Substitutions in a nanobody designed against a TetR-type regulator

The target was Transcriptional regulator TetR C-terminal Firmicutes type domain-containing protein.

Target sequence: MQNQSFVKNQSVENKLYEILKSLNDYFYENELGNFINRYFILPPEQFKEQLVQLCVESDKEIEKVLLKILSPEADKFISIDLIVASFFCHLDGMFLYMANYSREHYEKRLEEIWQVFWRGIQK

Starting nanobody, numbered sequentially along the chain: QVQLQESGGGLVQAGGSLRLSCAVSGINVEYNSLYWYRQAPGKQRELVAIIAPYDVKWYADSAKGRFTISRDNTKNTVYLQMDNLKPEDTAVYYCNAQRGYDDYWGQGTQVTVSS

Folding the sequences together gives this model.
């Protein structure tokens, strides 16, 4: 019987960490930081409306996952709106600079950001 | 400043329906998460449903399939449609908003479901 990170009863901490790490790892390993910066943070004017709409739909899906994870234990955490804002700021910060990180610096920064985020969302 | 006023509670037979309203001032329901909680006698307050920006919604297991949270941005009001009510849904229902680190609560509305 498996008894590690695949159990659906993982703690909120483990679930959030895995989401943050998986998203960042996907973009780091596929060298997508520059793509995100070029097209979604500073979108070309002719595509701005469409790209903004894609960002909104992406954000909604991530927020749905965050609500599902956090809401059963909502009393232990600061407001959902603060958590969501902080989560996206951490992602955007990593995406902006990840192309410049060696693997070692990427791993260190990801862990540092995680610790601040996790500590900061608890009551 | 920030005020939340619930209405729409009452006495209803099991299997019936009620719609609760939470009129909000001082916080824009379009850009902020709004919550419904309930508290039955002798029990701890429990979260029932959330509506977040972009109409992202969450429901407790006890509410799924029977309750629907919604909002009307022009009236700055959040609703909880409660269908197929059961005696165990009997509680005071509270509307809650959070802005930054501040919690705001309404005074609650009583829902009583008779068998």
């Amino acid at each position: 019987m498996q008894n590690q990170s695949f159990v659906k009863n993982q703690s909120v901490e483990n679930k959030l960490y895995e989401i943050l790490k998986s998203l960042n790892d996907y973009f780091y390993e596929n060298e997508l930081g520059n793509f995100i910066n070029r097209y979604f943070i500073l979108p070309p004017e002719q595509f701005k409306e469409q790209l903004v709409q894609l960002c909104v739909e992406s954000d909604k899906e991530i927020e749905k996952v965050l609500l599902k994870i956090l809401s059963p234990e909502a009393d232990k955490f600061i407001s959902i709106d603060l958590i969501v804002a902080s989560f996206f700021c951490h992602l955007d910060g990593m995406f902006l600079y990840m192309a410049n990180y060696s693997r070692e610096h990427y791993e260190k920064r990801l862990e540092e950001i995680w610790q601040v985020f996790w500590r900061g969302i608890q009551k | 400043q920030v005020q939340l006023q619930e209405s729409g509670g009452g006495l209803v037979q099991a299997g019936g329906s009620l719609r609760l309203s939470c009129a909000v001032s001082g916080i824009n329901v379009e850009y902020n998460s709004l919550y419904w909680y309930r508290q039955a006698p002798g029990k701890q307050r429990e979260l029932v449903a959330i509506i977040a920006p972009y109409d992202v919604k969450w429901y407790a297991d006890s509410a799924k399939g029977r309750f629907t949270i919604s909002r009307d941005n022009t009236k700055n009001t959040v609703y909880l449609q409660m269908d197929n009510l059961k005696p165990e849904d009997t509680a005071v229902y509270y509307c809650n908003a959070q802005r930054g680190y501040d919690d705001y609560w309404g005074q609650g509305t009583q829902v009583t479901v008779s068998s």

All structures were predicted, and every effect came from comparing modelled interfaces rather than from measurement.

The first trial made the substitution Tyr31→Glu in the binder's CDR1, where the tyrosine only grazed target Asp81. The predicted effect was neutral, and the starting design remained the running best. The glutamate was just as marginal a neighbor of Asp81, which suggested that this position contributed little.

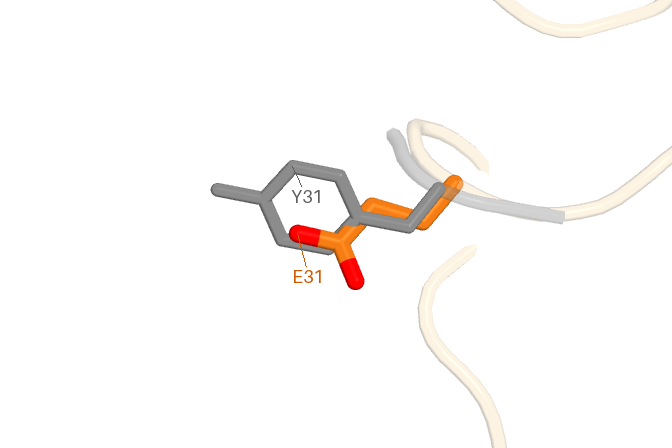
Tyr31→Glu is shown with the old side chain gray and the new one orange, while target residues, blue in other close-ups, are too distant to appear. Each close-up shows one of several predicted models, with close polar atoms joined by dashes; the discussion ignores those that don't recur across predictions.

Trial 2 tested Ala52→Leu in CDR2, at an alanine lying lightly against target Glu63 and Leu67. The calculation strongly disfavored it. The nanobody could no longer be placed reliably, perhaps because the space against this target helix had room for a methyl group and little more.

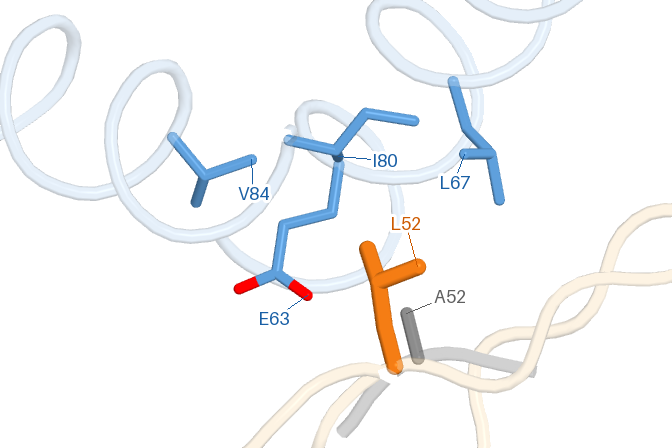
Ala52→Leu is shown with target Glu63, Leu67, Ile80 and Val84.

Next door, Pro53→Asn replaced a proline that made only glancing contact with target Glu63 and Asp81. This substitution was expected to enhance affinity, and the variant became the running best. Asn53 rested on Glu63 and hydrogen-bonded to it through both backbone and side chain. Proline has no backbone NH and no side-chain donor, so supplying donors to the carboxylate probably explained the gain. Binder Ala52 also settled against target Leu67 and binder Tyr54 against target Asp59, while binder Tyr35 lost its packing with target Ile80.

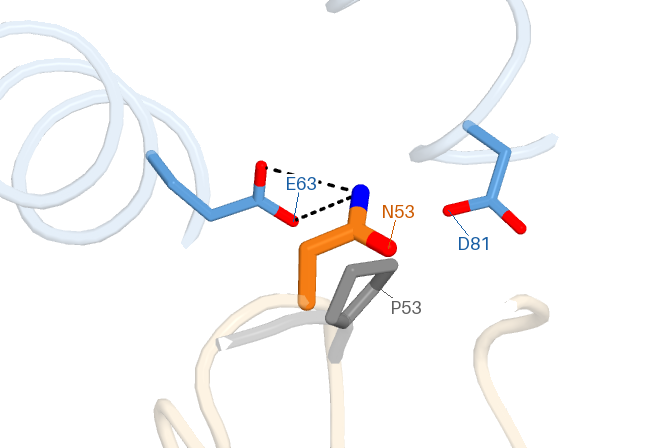
Pro53→Asn is shown with target Glu63 and Asp81.

With Asn53 carried forward, trial 4 introduced Ser33→Glu in CDR1. The serine had hydrogen-bonded to target Asp81 through its backbone and its hydroxyl. The predicted effect was strongly negative. Glu33 lay against target Ile80 and Asp81 and bonded to the latter's backbone, but its charge sat close to the acidic side chains of target Glu63 and Asp81, making repulsion the likely cost. The hydrogen bond from binder Tyr35 to the Ile80 backbone also disappeared.

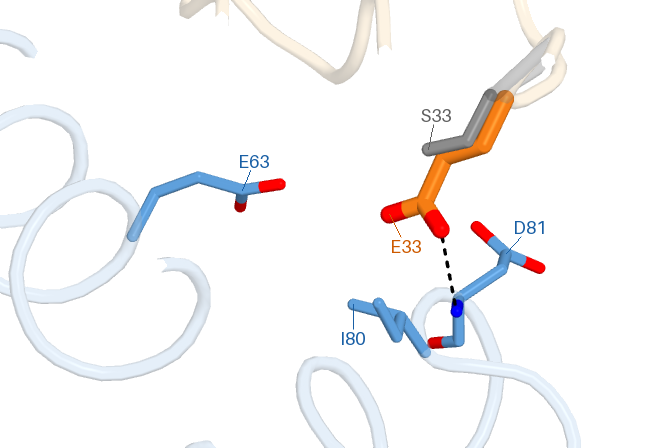
Ser33→Glu is shown with target Glu63, Ile80 and Asp81.

Trial 5 made Ala52→Lys, at an alanine now nestled against target Glu63 and Leu67. This was expected to reduce affinity sharply, and no dependable binding arrangement emerged. Lysine might have seemed a good partner for the nearby acids, but its similarity in outcome to leucine pointed to a limit on size, whatever the charge.

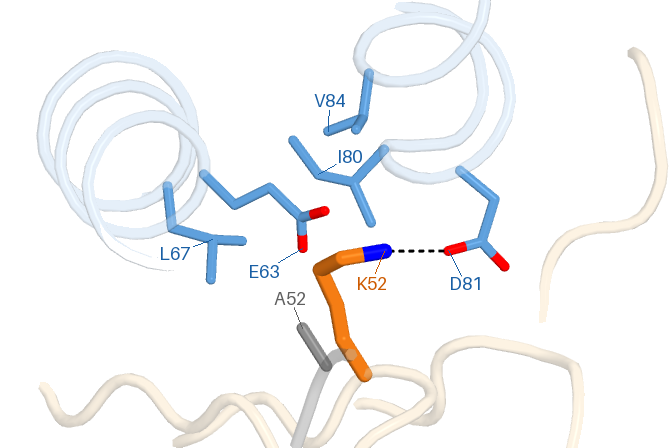
Ala52→Lys is shown with target Glu63, Leu67, Ile80, Asp81 and Val84.

In trial 6, Val56→Glu changed a CDR2 valine that sat along a target helix, touching Lys60, Glu63, Lys64 and Leu67. The calculation disfavored the change. Of those partners the glutamate kept only Lys64, although binder Ile50 gained contact with target Ser71. The valine probably served to cover the leucine and the aliphatic stems of the charged residues, and any attraction to the lysines seemed insufficient to replace that.

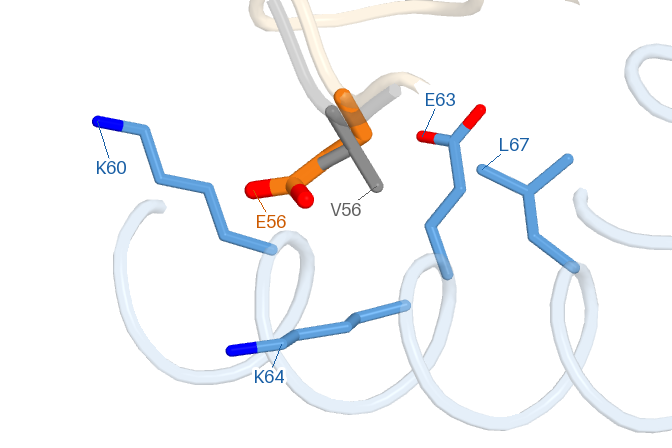
Binder Val56→Glu is shown with target Lys60, Glu63, Lys64 and Leu67.

Trial 7 combined Asn32→Phe and Ser33→Glu in CDR1 with Asp103→Asn in CDR3. Ser33 had hydrogen-bonded to target Asp81, which Asn32 merely brushed, and Asp103 had grazed target Lys123. The predicted effect was negative. Neither Phe32 nor Asn103 held a consistent contact, and Glu33 again lay near the like charges of target Glu63 and Asp81. Binder Gly100 gained backbone hydrogen bonds to target Ser79 and Asp81, while binder Tyr35, Gln98 and Tyr101 lost their respective contacts with target Ile80, Ser79 and Ile78. The new bonds may have made the penalty milder than with Glu33 alone.

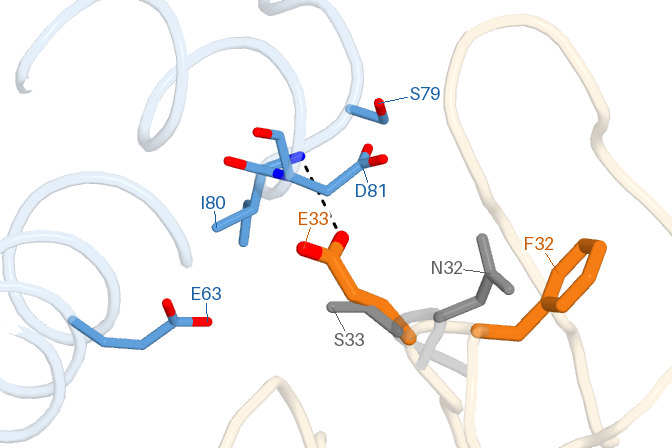
Ser33→Glu and Asn32→Phe are shown with target Glu63, Ser79, Ile80 and Asp81.

Trial 8 brought together Ile50→Leu and Val56→Gln in CDR2 and Gly100→Trp in CDR3. The isoleucine had touched target Leu67, the valine had covered its helical patch between target Lys60 and Leu67, and the glycine had skimmed target Ser79 and Leu82. The set was expected to reduce affinity. Leu50 retained Leu67 and Trp100 leaned on Leu82, but Gln56 engaged only target Lys64, by packing and a hydrogen bond to its backbone. Binder Asn53 lost its hydrogen bonds to target Glu63, and binder Tyr54 left target Asp59. A loosened CDR2 was a plausible cause, though no single substitution could be blamed.

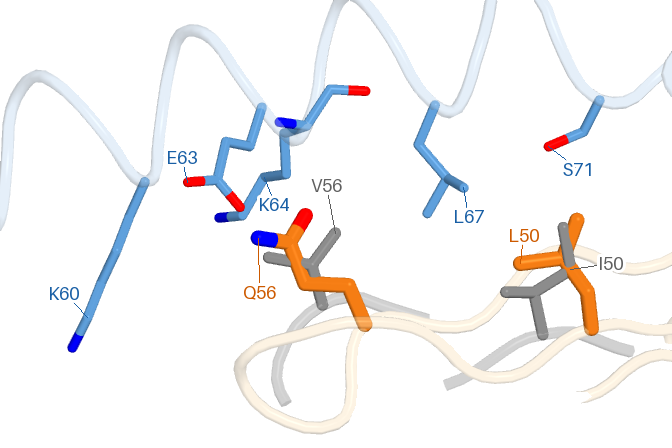
Binder Val56→Gln and Ile50→Leu are shown with target Lys60, Glu63, Lys64, Leu67 and Ser71.

Ser33→Asp, Tyr101→Trp and Asp103→Leu made up trial 9. The serine had bonded to target Asp81, while in CDR3 the tyrosine had rested on target Ile78 and Leu82 and the aspartate had just reached target Lys123. The calculation heavily disfavored the combination and gave no trustworthy complex. Another acid at position 33 could have met the same repulsion as glutamate, but its effect could not be separated from the CDR3 changes.

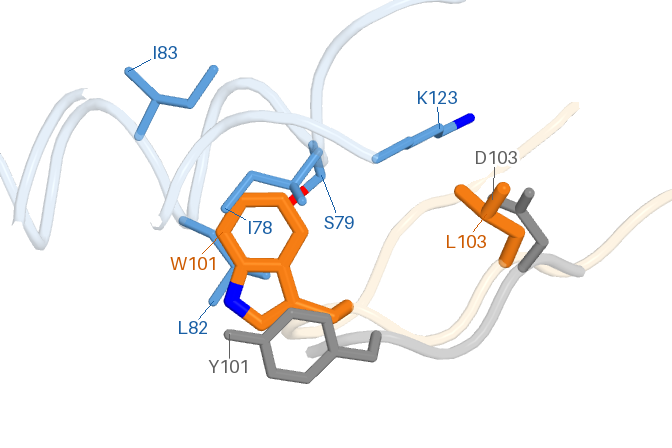
Tyr101→Trp and Asp103→Leu are laid onto the earlier design's pose, with target Ile78, Ser79, Leu82, Ile83 and Lys123.

Trial 10 tested Trp58→Phe in CDR2, where the indole spanned target Leu67, Ser71 and Pro72 at the end of a helix. The predicted effect was negative. Phenylalanine touched the same residues, so the contacts alone did not explain the result. The smaller ring may simply have buried less of that surface.

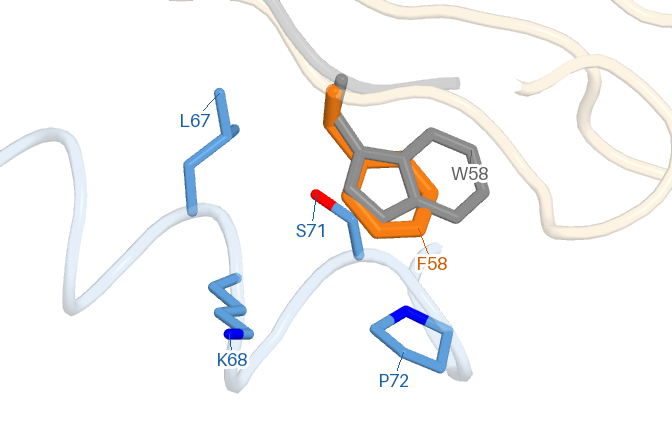
Trp58→Phe is shown with target Leu67, Lys68, Ser71 and Pro72.

Trial 11 combined Tyr31→Asp, Ser33→Arg and Val56→Ser. These replaced a faint contact with target Asp81, the serine bonded to that same residue, and the valine on the target helix. Together they were expected to reduce affinity greatly, and the binder's position became uncertain. Arginine might have complemented the local acids, but either it fitted poorly or the other changes, including the loss of the valine, outweighed any benefit.

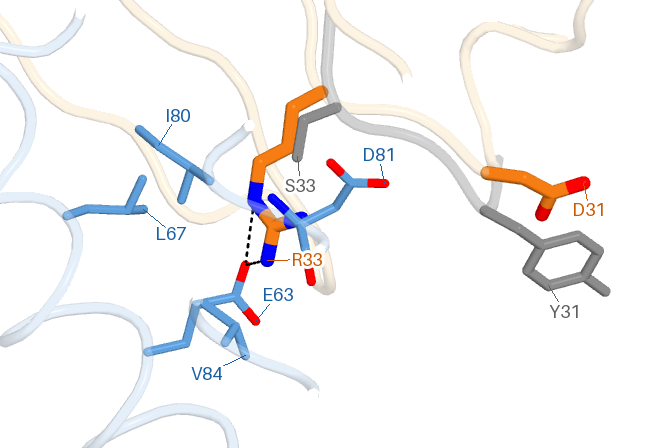
Ser33→Arg and Tyr31→Asp are shown with target Glu63, Leu67, Ile80, Asp81 and Val84.

In trial 12, Val56→Ala shortened the binder side chain lying on target Lys60, Glu63, Lys64 and Leu67. It was disfavored by the calculation. Alanine kept Glu63 and Lys64 and added a backbone hydrogen bond to Glu63, but no longer reached Lys60 or Leu67. Binder Tyr54 also shifted from the target's own Val56 to Glu63. Since no charge had been introduced, lost nonpolar coverage looked like the common cost at this position.

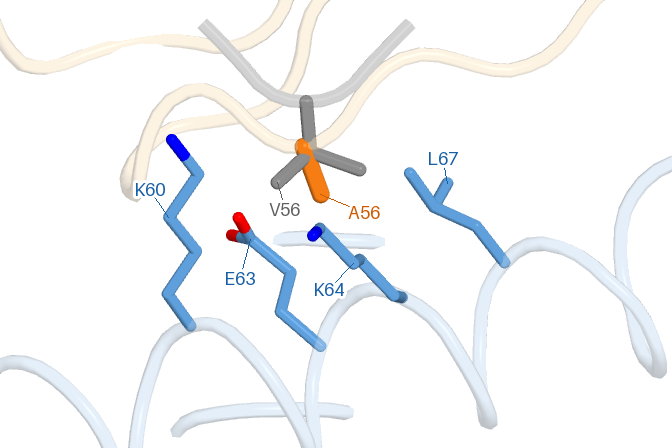
Binder Val56→Ala is shown with target Lys60, Glu63, Lys64 and Leu67.

Trial 13 made Tyr101→Asp, exchanging the CDR3 ring that lay on target Ile78 and Leu82 for a short acid. Predicted affinity was essentially unchanged, and the running best kept its tyrosine. Asp101 had no persistent contact with the target, so the ring's packing had apparently been worth little.

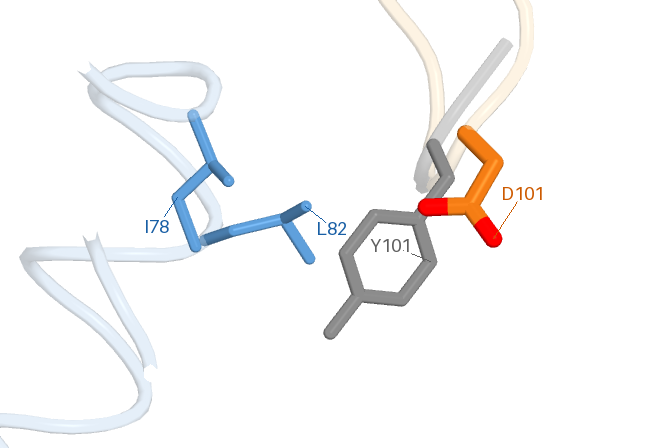
Tyr101→Asp is shown with target Ile78 and Leu82.

Trial 14 joined Tyr31→Asp, Trp58→Pro and Gln98→Val. The tyrosine had grazed target Asp81, the tryptophan had covered target Leu67, Ser71 and Pro72, and the CDR3 glutamine had touched target Ser79. The predicted effect was large and negative, with no reliable placement of the binder. Proline was the likeliest suspect, since it removed the indole and could distort the strand, but this trial did not isolate it.

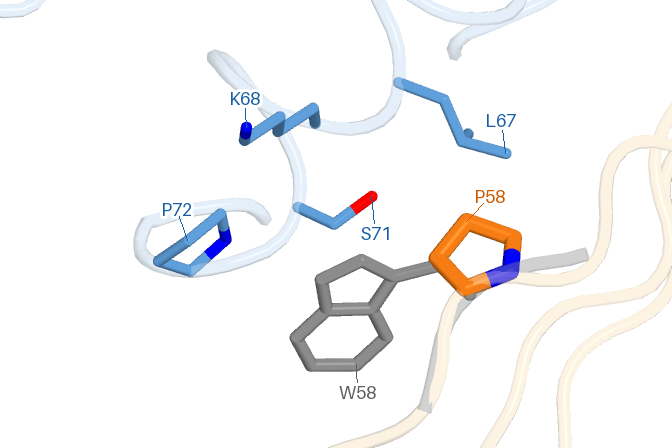
Trp58→Pro is laid onto the earlier design's pose, with target Leu67, Lys68, Ser71 and Pro72.

Val56→Glu, Trp58→Ser and Tyr101→Trp came together in trial 15. The valine and tryptophan had lined the target from Lys60 to Pro72, and the tyrosine had met target Ile78 and Leu82. The calculation strongly disfavored this variant. Glu56 held only target Lys64, Trp101 held only Ile78, and Ser58 touched target Leu67 and hydrogen-bonded to target Ser71 without reaching Pro72. Binder Ile50 picked up Ser71, but binder Tyr54 lost target Val56 and Asp59. The new contacts were probably poor compensation for stripping so much nonpolar surface from CDR2.

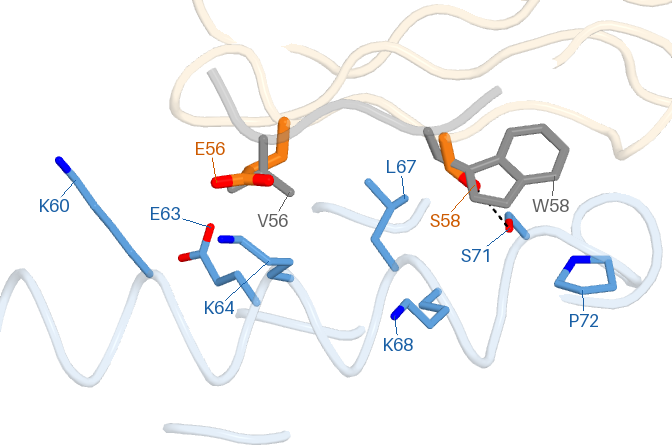
Binder Val56→Glu and Trp58→Ser are shown with target Lys60, Glu63, Lys64, Leu67, Ser71 and Pro72.

Trial 16, Tyr101→Phe, removed the hydroxyl from the ring beside target Ile78 and Leu82. The calculation showed no real preference, and the running best stood. Phenylalanine preserved the packing, yet fared much as aspartate had, consistent with a tolerant position.

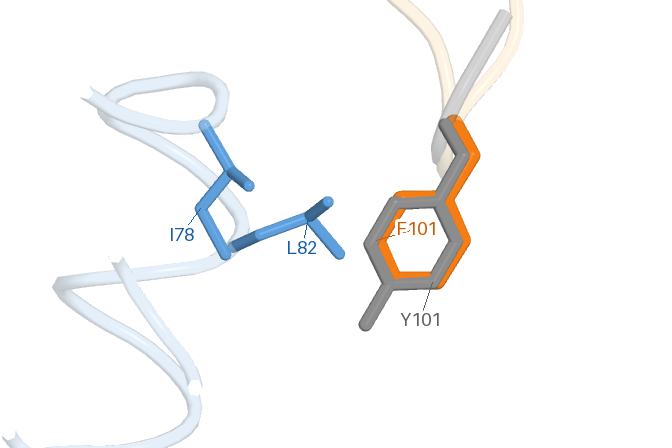
Tyr101→Phe is shown with target Ile78 and Leu82.

Trial 17 combined Ser33→Tyr, Lys57→Ala and Gln98→Lys, one in each CDR. The serine had hydrogen-bonded to target Asp81, the lysine had brushed target Leu67, and the glutamine had rested on target Ser79. The predicted effect was positive, and all three passed into the running best. Tyr33 gave up the serine's bonds, instead lying against target Ile80 and Asp81 and hydrogen-bonding to target Glu63. Ala57 made no lasting contact, Lys98 still touched Ser79, and binder Tyr35 lost its bond to the Ile80 backbone. A neutral ring bridging two target helices offered a plausible explanation, but the gain could be assigned only to the set.

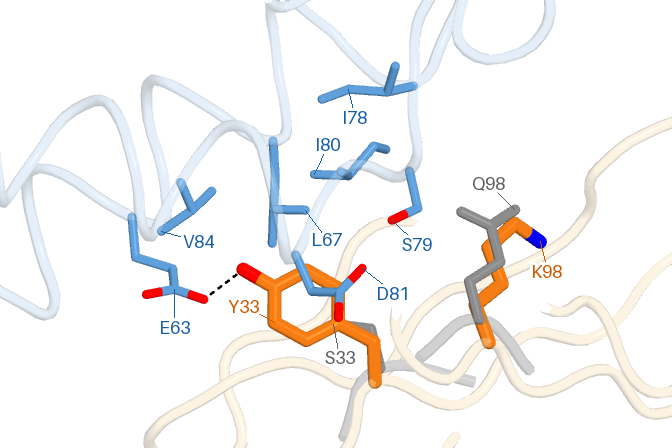
Ser33→Tyr and Gln98→Lys are shown with target residues including Glu63, Ser79, Ile80 and Asp81.

On that background, trial 18 made Glu30→Ser at a CDR1 position with no consistent target contact. The predicted effect was neutral, and the substitution was not kept. Serine found no partner either, presumably because the site lay outside the interface.

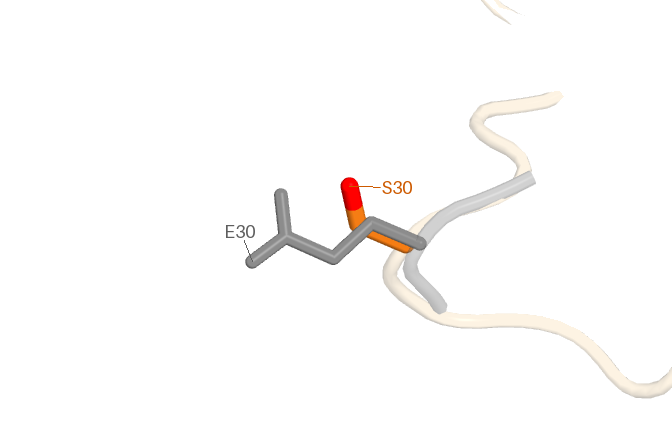
Glu30→Ser is shown with no target residue near enough to draw.

Trial 19 grouped Asn28→Ser, Glu30→Ser and Tyr31→Ile, all at CDR1 residues that had no stable target contact in the running best. They were expected to leave affinity about the same and were not adopted. The replacements likewise did not engage the target, suggesting that this stretch had little role in recognition.

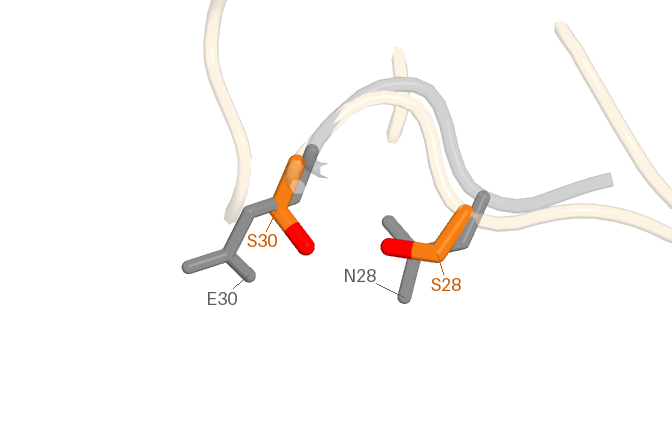
Asn28→Ser and Glu30→Ser are shown with no target residue near enough to draw.

The best design overall came from trial 17 and carried Ser33→Tyr, Pro53→Asn, Lys57→Ala and Gln98→Lys. The calculation strongly favored it over the starting nanobody, although its interface was predicted with only moderate confidence.

Final sequence: QVQLQESGGGLVQAGGSLRLSCAVSGINVEYNYLYWYRQAPGKQRELVAIIANYDVAWYADSAKGRFTISRDNTKNTVYLQMDNLKPEDTAVYYCNAKRGYDDYWGQGTQVTVSS

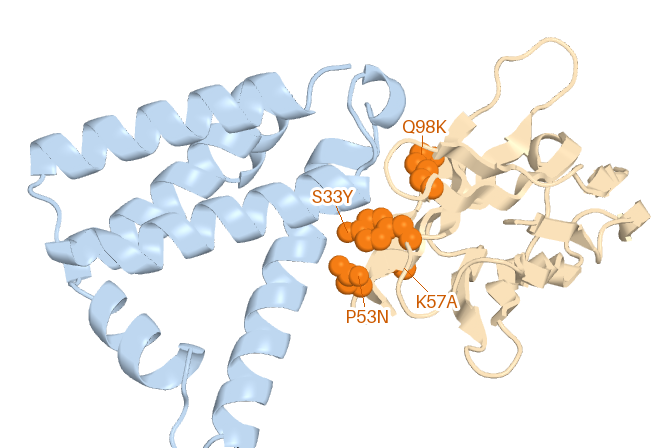
The whole final complex is shown with the target pale blue, the binder pale orange and the side chains that differ from the start as orange spheres.

Taken together, the predictions favored a binder whose CDR2 fitted closely along the target from Val56 to Pro72. On the binder, that meant a small alanine at 52, an asparagine at 53 donating hydrogen bonds to target Glu63, a branched nonpolar valine at 56 and a broad tryptophan ring at 58. Binder Leu47, Ile50 and Tyr54 also lined this surface, though none was tested alone. At binder position 33, between target Glu63 and Asp81, the favored designs had a neutral hydrogen-bond donor, with tyrosine preferred as part of a set with Ala57 and Lys98. Binder positions 28, 30, 31 and 101 tolerated the changes tried but offered no gain. The predictions argued against large side chains at 52, an acid at 33, and smaller or more polar replacements at 56 and 58.